Substitutions in a minibinder against a Streptomyces DsbA family protein

Target sequence: MTDSVILDVWCELQCPDCHRALDDVRALRARYGDRLDIRLRHFPLEKHKHSFAAAQAAEEAVEQGRGWPYAEAVLARTAELAERGEPVLLDVARELGLDVEEFDTALIDGRHILIVDADQAEGKAIGVTGTPTYVIDGQRLDGGKSQDDLRARIEEIADRLLADAGESA

Starting binder, 77 residues: VSLEDYKNLPPEDQEEVRREAIKEAIKDAKERIGRYQGAIERIEKRGNKESKGTRPEHMVAAEIEKILLAILKELLA

The predicted pose of the binder on its target:
């Protein structure tokens, strides 16, 4: 019964390719508004030491109503995050005006571990092997290469789904 | 390996694909258990009473994963 199209973006917050993907995410959000529900799906990578902590932090930012702004700010600092770790996650929370004490508590008690693990397991089950990976209409699109063709492909699928929903409505 | 690729493999190669998937699932379960136990230990070191509800959640999750791990090891045997 939803009129919106879902775009899942499988991402981890130490990934430079996910940082570059933000241009496409912003363009898609601007073009479709509420008709395209762009969801951050966690796919932390073991090779990136702080990937799991950053995913948990992004979930706490979601709880506080600033999920995408938080994820974008962390992605702008991937080199700093790799070097300094969790202090960067708290610095971003502070700069965005989040409740930093609650943020720190959430990371310590691991309140979001289960959400992050569930996302990673689902990503593996549907064949995600790297980030970013896009899923729309059950189609998995690898976003680790050229982004020009990728956004156009996403738009083609979204336009088709929205046209079909309009005809059924 | 796609489902279509898997279906076209000889039975012994299908078995190897399944065994490698089980080994990866075992590795993943062990990593999840480690994260849950790490969270429990951090909460206990801090002595933070606000985190007590989260600790039972992690304990339950760890026990579920240990059950899964035992099943996976039996499948591999």
């Amino acid at each position: 019964m939803t009129d919106s199209v879902i775009l899942d973006v499988w991402c981890e917050l130490q990934c430079p390719d996910c940082h570059r993907a933000l241009d496409d995410v912003r363009a898609l959000r601007a073009r479709y508004g509420d008709r395209l529900d762009i969801r951050l799906r966690h796919f932390p990578l073991e090779k990136h030491k702080h990937s799991f902590a950053a995913a948990q932090a992004a979930e706490e930012a979601v709880e506080q109503g600033r999920g995408w702004p938080y994820a974008e700010a962390v992605l702008a600092r991937t080199a700093e995050l790799a070097e300094r770790g969790e202090p960067v996650l708290l610095d971003v929370a502070r700069e965005l005006g989040l409740d930093v004490e609650e943020f720190d508590t959430a990371l310590i008690d691991g309140r979001h571990i289960l959400i992050v693990d569930a996302d990673q397991a689902e990503g593996k089950a549907i064949g995600v092997t790297g980030t970013p990976t896009y899923v729309i209409d059950g189609q998995r699109l690898d976003g680790g290469k050229s982004q020009d063709d990728l956004r156009a492909r996403i738009e083609e699928i979204a336009d088709r789904l929205l046209a079909d929903a309009g005809e059924s409505a | 390996v796609s489902l279509e690729d898997y279906k076209n493999l000889p039975p012994e190669d299908q078995e190897e694909v399944r065994r490698e998937a089980i080994k990866e699932a075992i590795k993943d379960a062990k990593e999840r258990i480690g994260r849950y136990q790490g969270a429990i230990e951090r909460i206990e070191k801090r002595g933070n009473k606000e985190s007590k509800g989260t600790r039972p959640e992690h304990m339950v999750a760890a026990e579920i994963e240990k059950i899964l791990l035992a099943i996976l090891k039996e499948l591999l045997a």

All structures and binding outcomes here were computed, and none was measured.

1. The first candidate combined R32Q and R46K in binder helix 2, where R32 lay against target D117 and R46 against target I108. Predicted binding was weaker, and the starting design remained the template, the sequence used for further substitutions. The candidate could not be placed reliably on the target. Both replacements removed an arginine's broad, flat guanidinium group, but their effects could not be separated.

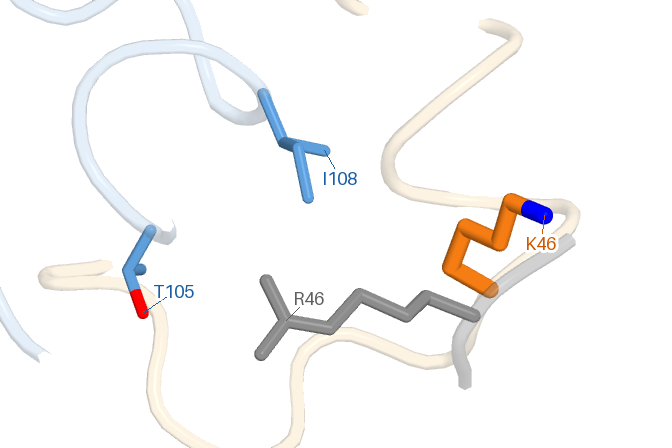
R46K near target T105 and I108, with the old side chain gray, the new one orange and target residues blue. Only one of the repeated predictions is pictured each time, with dashes for its possible hydrogen bonds; a bond that most other predictions lack is treated as absent in the text.

2. R35V replaced a helix 2 arginine that formed salt bridges with target E46 and D117 and rested on target F52 and I113. The calculation strongly disfavored it, leaving the binding geometry uncertain. Valine is short and uncharged, so it probably could neither pair with the two carboxylates nor cover the same hydrophobic surface.

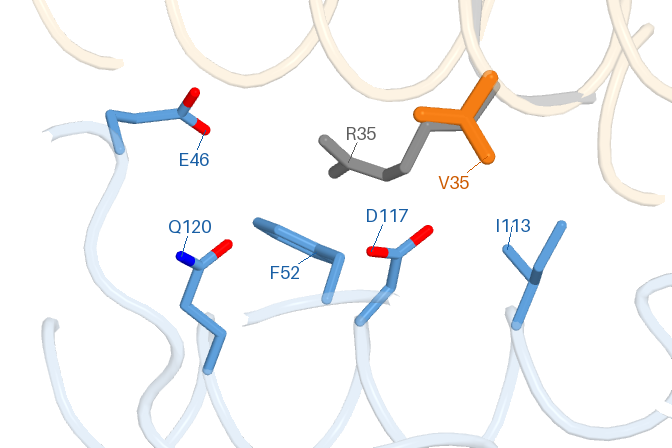
R35V, overlaid on the template's pose, with target E46, F52, I113, D117 and Q120.

3. A61S added a hydroxyl in helix 3, where the alanine only grazed target L114. It was predicted to be tolerated, with essentially no change, and was not carried forward. Serine made no persistent contact with the target, suggesting that this peripheral position contributed little.

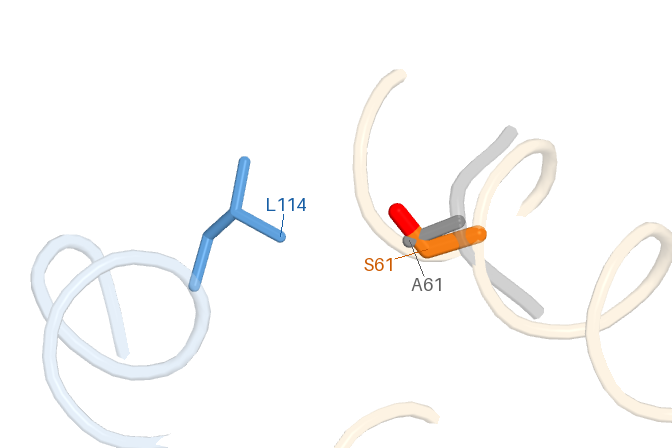
A61S beside target L114.

4. E31Q and A39G were made together in helix 2. E31 sat close to the like-charged target E46, while A39 lightly brushed target D109, G110 and I113. The candidate came out behind in the prediction, with no dependable docking arrangement. Glycine may have loosened the helix enough to outweigh any relief of charge repulsion, although neither substitution was tested alone.

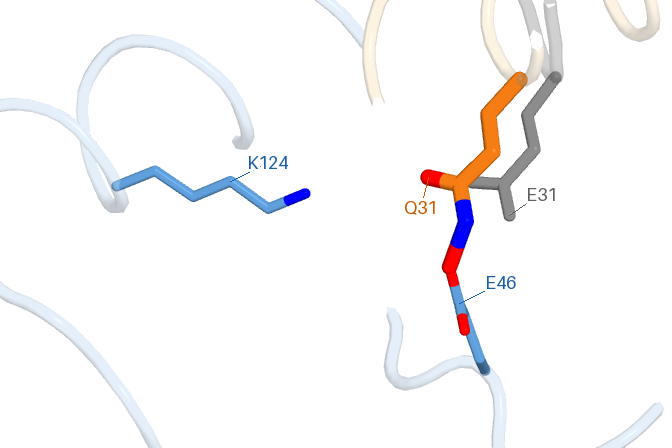
E31Q with target E46 and K124.

5. E31G removed the whole side chain that faced target E46. Predicted affinity increased, and this candidate became the template. G31 made only glancing contact with that glutamate. Binder R42 gained packing against target I108, while binder H58 lost its contacts with target G110 and binder D28 now lay near target E46. Removing a repulsive carboxylate was the likeliest benefit, even though another had come into range.

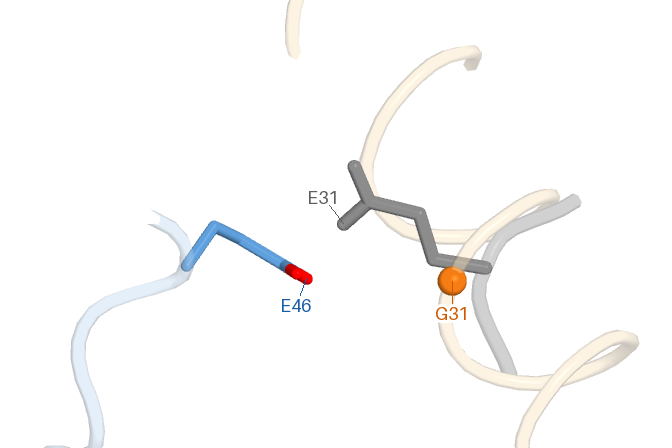
E31G beside target E46.

6. I43Y put an aromatic ring in place of a helix 2 isoleucine that rested against target D109. Predicted affinity decreased. Tyrosine kept that contact and binder H58 regained its contacts with target G110, but binder R42 lost a hydrogen bond to the backbone of target L107. The larger side chain may have shifted the helix away from its preferred seating.

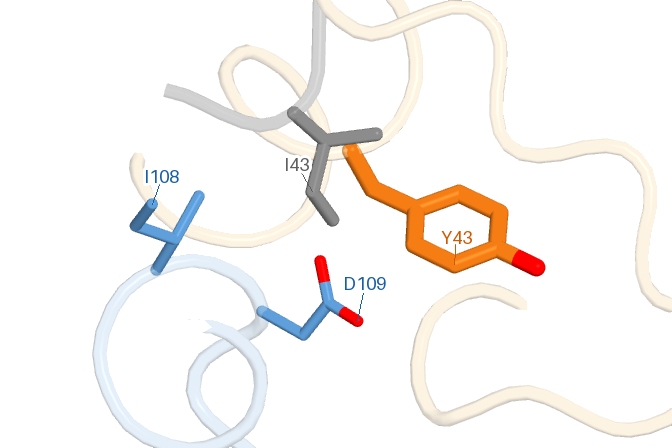
I43Y with target I108 and D109.

7. S51G removed a helix 3 side chain that skimmed target T105 and D109. The calculation disfavored it. G51 had no lasting target contact, and binder R42 lost its bond to the target L107 backbone. Binder H58 switched its backbone hydrogen bond from target D109 to G110, while binder R55 formed a salt bridge with target D109 but also approached the positive target R111. Added flexibility from glycine may have caused this rearrangement.

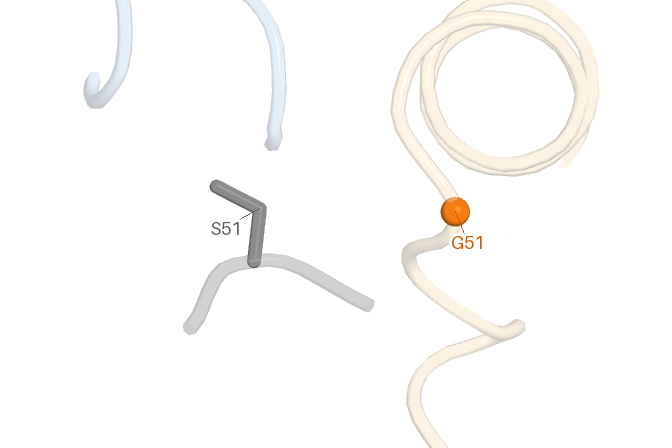
S51G, with the earlier binder overlaid on the new pose and no target residue near enough to draw.

8. R32E and R42P changed two helix 2 arginines. R32 lay against target D117, while R42 hydrogen-bonded to the backbone of target L107 and I108 and leaned on the latter. Predicted binding was much weaker, and no trustworthy pose emerged. Either change could have been responsible: glutamate brought negative charge toward an aspartate, and proline both lacks hydrogen-bond donors and disrupts helices.

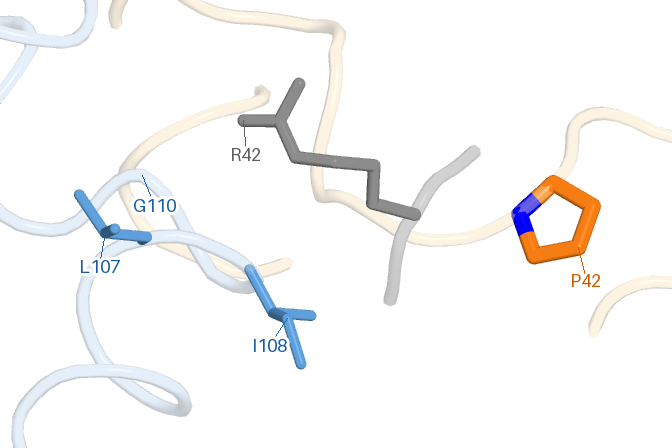
R42P, overlaid on the template's pose, with target L107, I108 and G110.

9. R42E alone reversed the charge of the residue bonded to the backbone of target L107 and I108. It was predicted to be severely damaging, and the binder's placement was unresolved. Those target residues lie at the C-terminal end of a helix, where exposed carbonyl oxygens welcome a positive hydrogen-bond donor. Glutamate suits helices but cannot serve that role, which suggested that the arginine's own chemistry mattered.

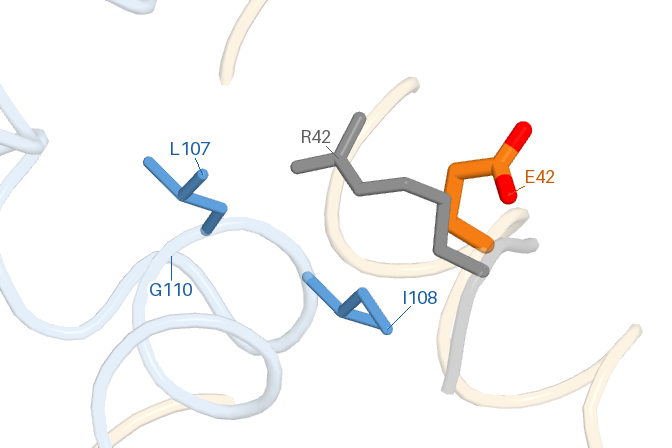
R42E with target L107, I108 and G110.

10. T54Y enlarged a helix 3 residue that had only marginal contact with target D109. It came out behind the template in the prediction. No reliable pose was available to explain why, though a long, rigid ring may have been hard to accommodate here.

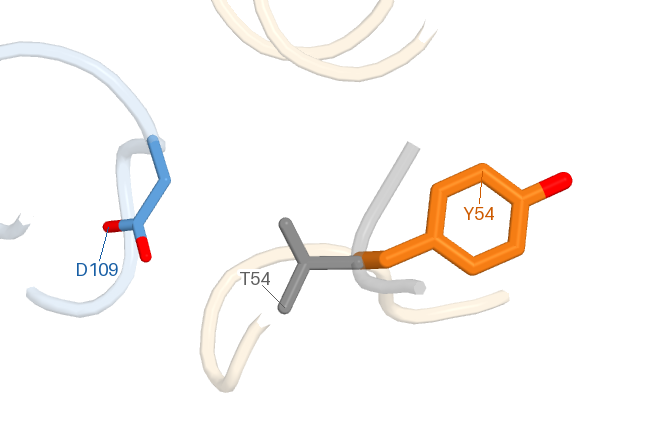
T54Y beside target D109.

11. D28E lengthened a helix 2 residue that formed a salt bridge with target K124 and sat near target E46. Predicted binding was weaker. E28 kept the salt bridge and escaped the like-charge contact, and binder H58 gained a hydrogen bond to the target G110 backbone. However, binder R42 lost its bond to target L107, so the extra methylene may have nudged the binder out of register.

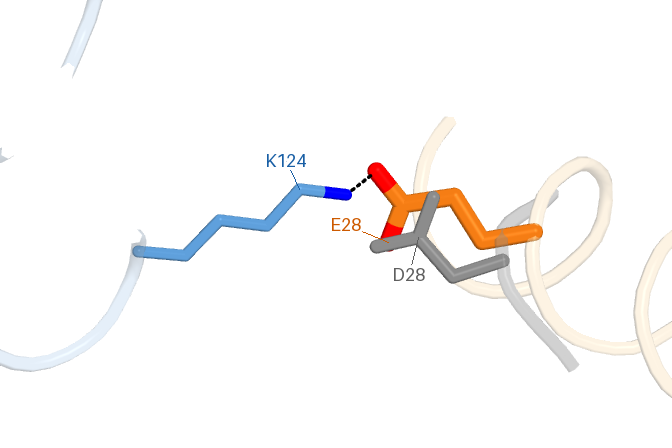
D28E beside target K124.

12. I43F tested another aromatic residue in place of the isoleucine against target D109. The calculation disfavored the candidate and gave it no well-defined position on the target. Taken with I43Y, this pointed to ring size or shape as the difficulty, more than to tyrosine's hydroxyl.

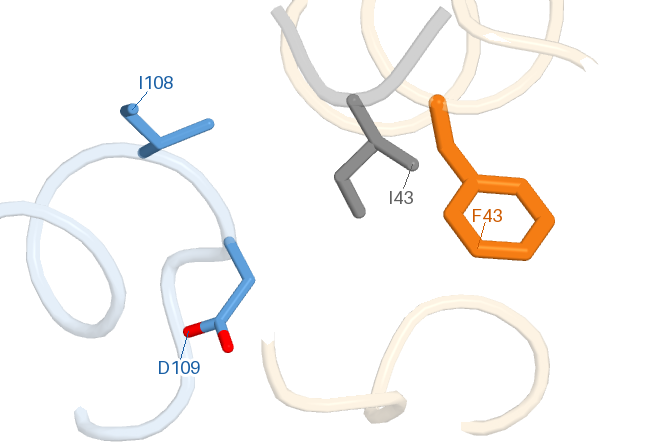
I43F, overlaid on the template's pose, with target I108 and D109.

13. H58N replaced a helix 3 histidine that hydrogen-bonded to the backbone of target D109. Predicted affinity decreased. Asparagine preserved that bond, yet binder R42 lost its backbone bonds to both target L107 and I108. The histidine ring may therefore have helped to set the spacing on which those bonds depended.

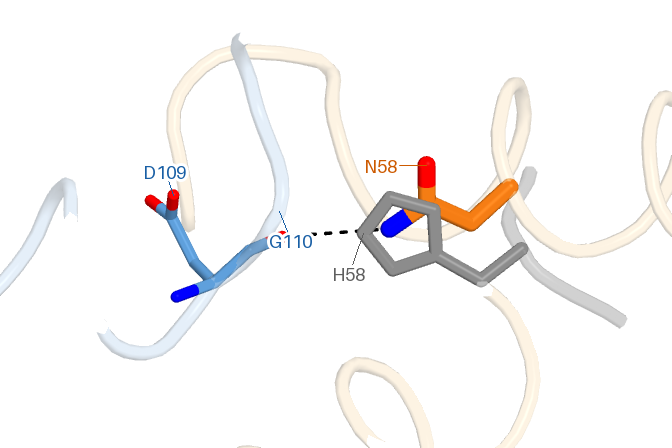
H58N with target D109 and G110.

14. Y36R replaced a helix 2 tyrosine that, in the template, rested on target I113. The candidate came out far ahead in the prediction and became the template, now carrying E31G and Y36R. R36 kept the contact with target I113, binder E24 gained a salt bridge with target K124, and binder H58 settled against target G110. Positive charge near target D117 may have helped, but R36 formed no salt bridge, and the contacts did not fully explain so large a gain.

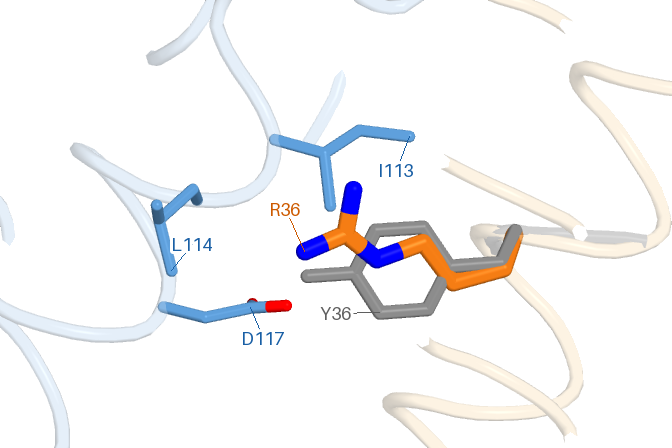
Y36R with target I113, L114 and D117.

15. R32N shortened and neutralized the arginine lying against target D117. It was predicted to be highly damaging, and no convincing complex was obtained. Asparagine probably lacked both the reach and the charge to complement this acidic spot, and it is also a poor helix former.

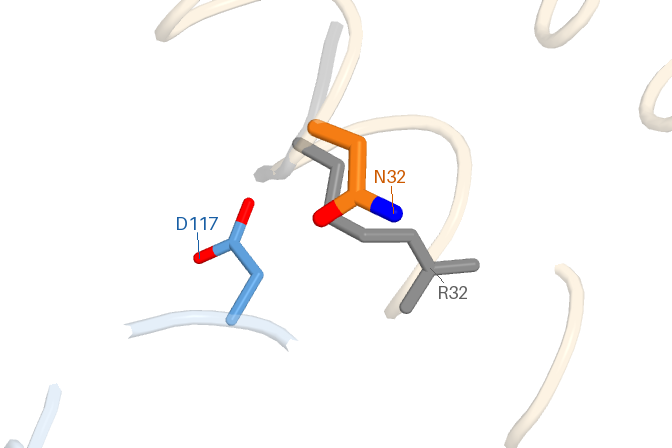
R32N beside target D117.

16. I43K put a positive charge at the position resting on target D109. Predicted affinity fell sharply, and the pose could not be established. Although lysine beside aspartate might seem complementary, the three replacements at this position together suggested a need for isoleucine's compact, nonpolar shape.

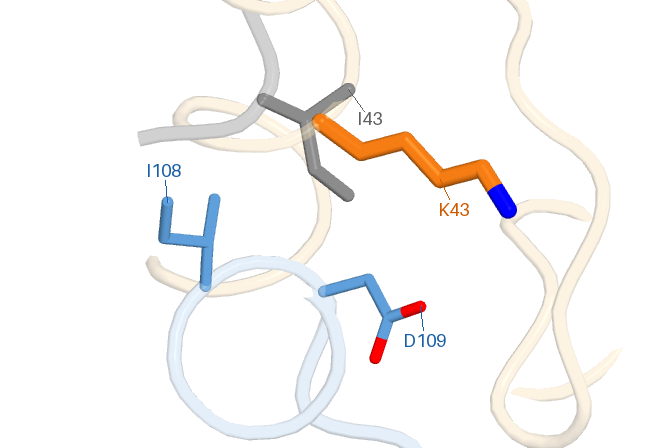
I43K with target I108 and D109.

17. T54I and P56A were combined in helix 3. T54 made faint contact with target D109 and R111, and P56 had no consistent target contact. The calculation favored the pair, and both joined the template. I54 fitted against target D109 and R111, binder S51 gained packing on target D109, and A56 stayed clear of the target. Isoleucine may have filled a space that tyrosine could not, or removing proline may have steadied the helix; neither change was isolated.

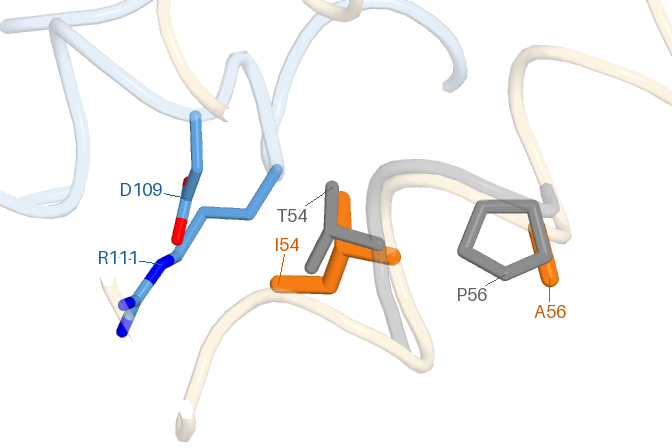
T54I and P56A with target D109 and R111.

18. R32M exchanged the arginine against target D117 for a long, uncharged side chain. Predicted binding was weaker, and the template was kept. Methionine made only slight contact with the aspartate. Length alone was apparently insufficient, implying that arginine's charge or broad tip contributed even without a salt bridge.

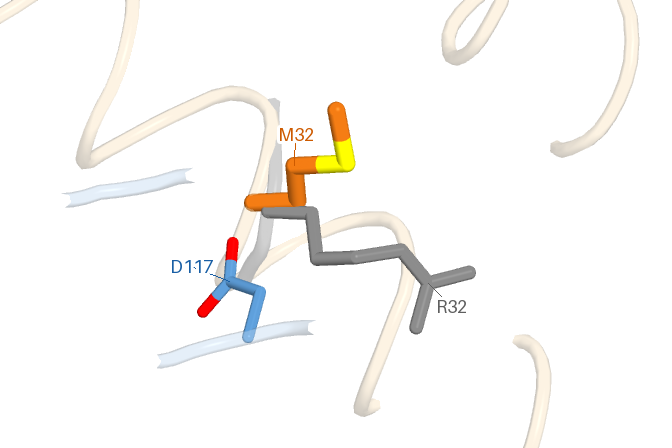
R32M beside target D117.

The best design was candidate 17, carrying E31G, Y36R, T54I and P56A. Its predicted binding was much stronger than that of the starting design, and its interface was modelled with confidence.

Final binder: VSLEDYKNLPPEDQEEVRREAIKEAIKDAKGRIGRRQGAIERIEKRGNKESKGIRAEHMVAAEIEKILLAILKELLA

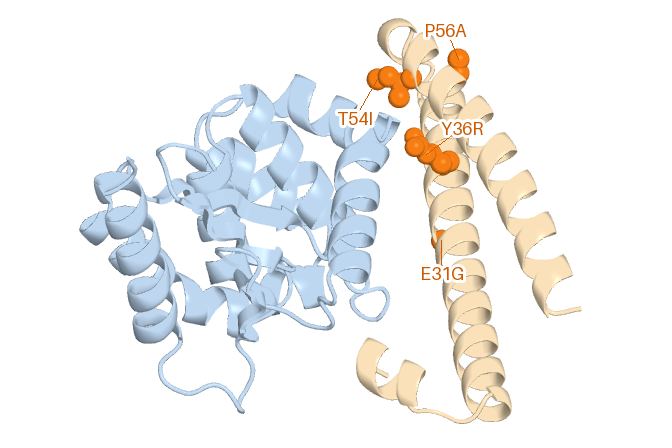
The final complex, with the target pale blue, the binder pale orange and side chains that differ from the start as orange spheres.

Against this target, the predictions favored an arginine-rich helix 2. Binder R35 bridged target E46 and D117 while covering target F52 and I113, flanked by binder R32 on target D117 and binder R36 on target I113. Binder R42 supplied hydrogen bonding to the backbone at the end of the target helix around I108. Binder R46 lay on that same isoleucine and paired with target D104, though it was never varied alone. At binder position 28, aspartate was preferred to glutamate opposite target K124.

Around target D109, the predictions favored close fit: isoleucine at binder position 43, serine at 51, histidine at 58, and isoleucine at 54 when accompanied by alanine at 56. They argued against an acidic residue at binder position 31 or 42, loss of arginine at 32, 35 or 42, aromatic rings or lysine at 43, tyrosine at 54, and glycine at 51.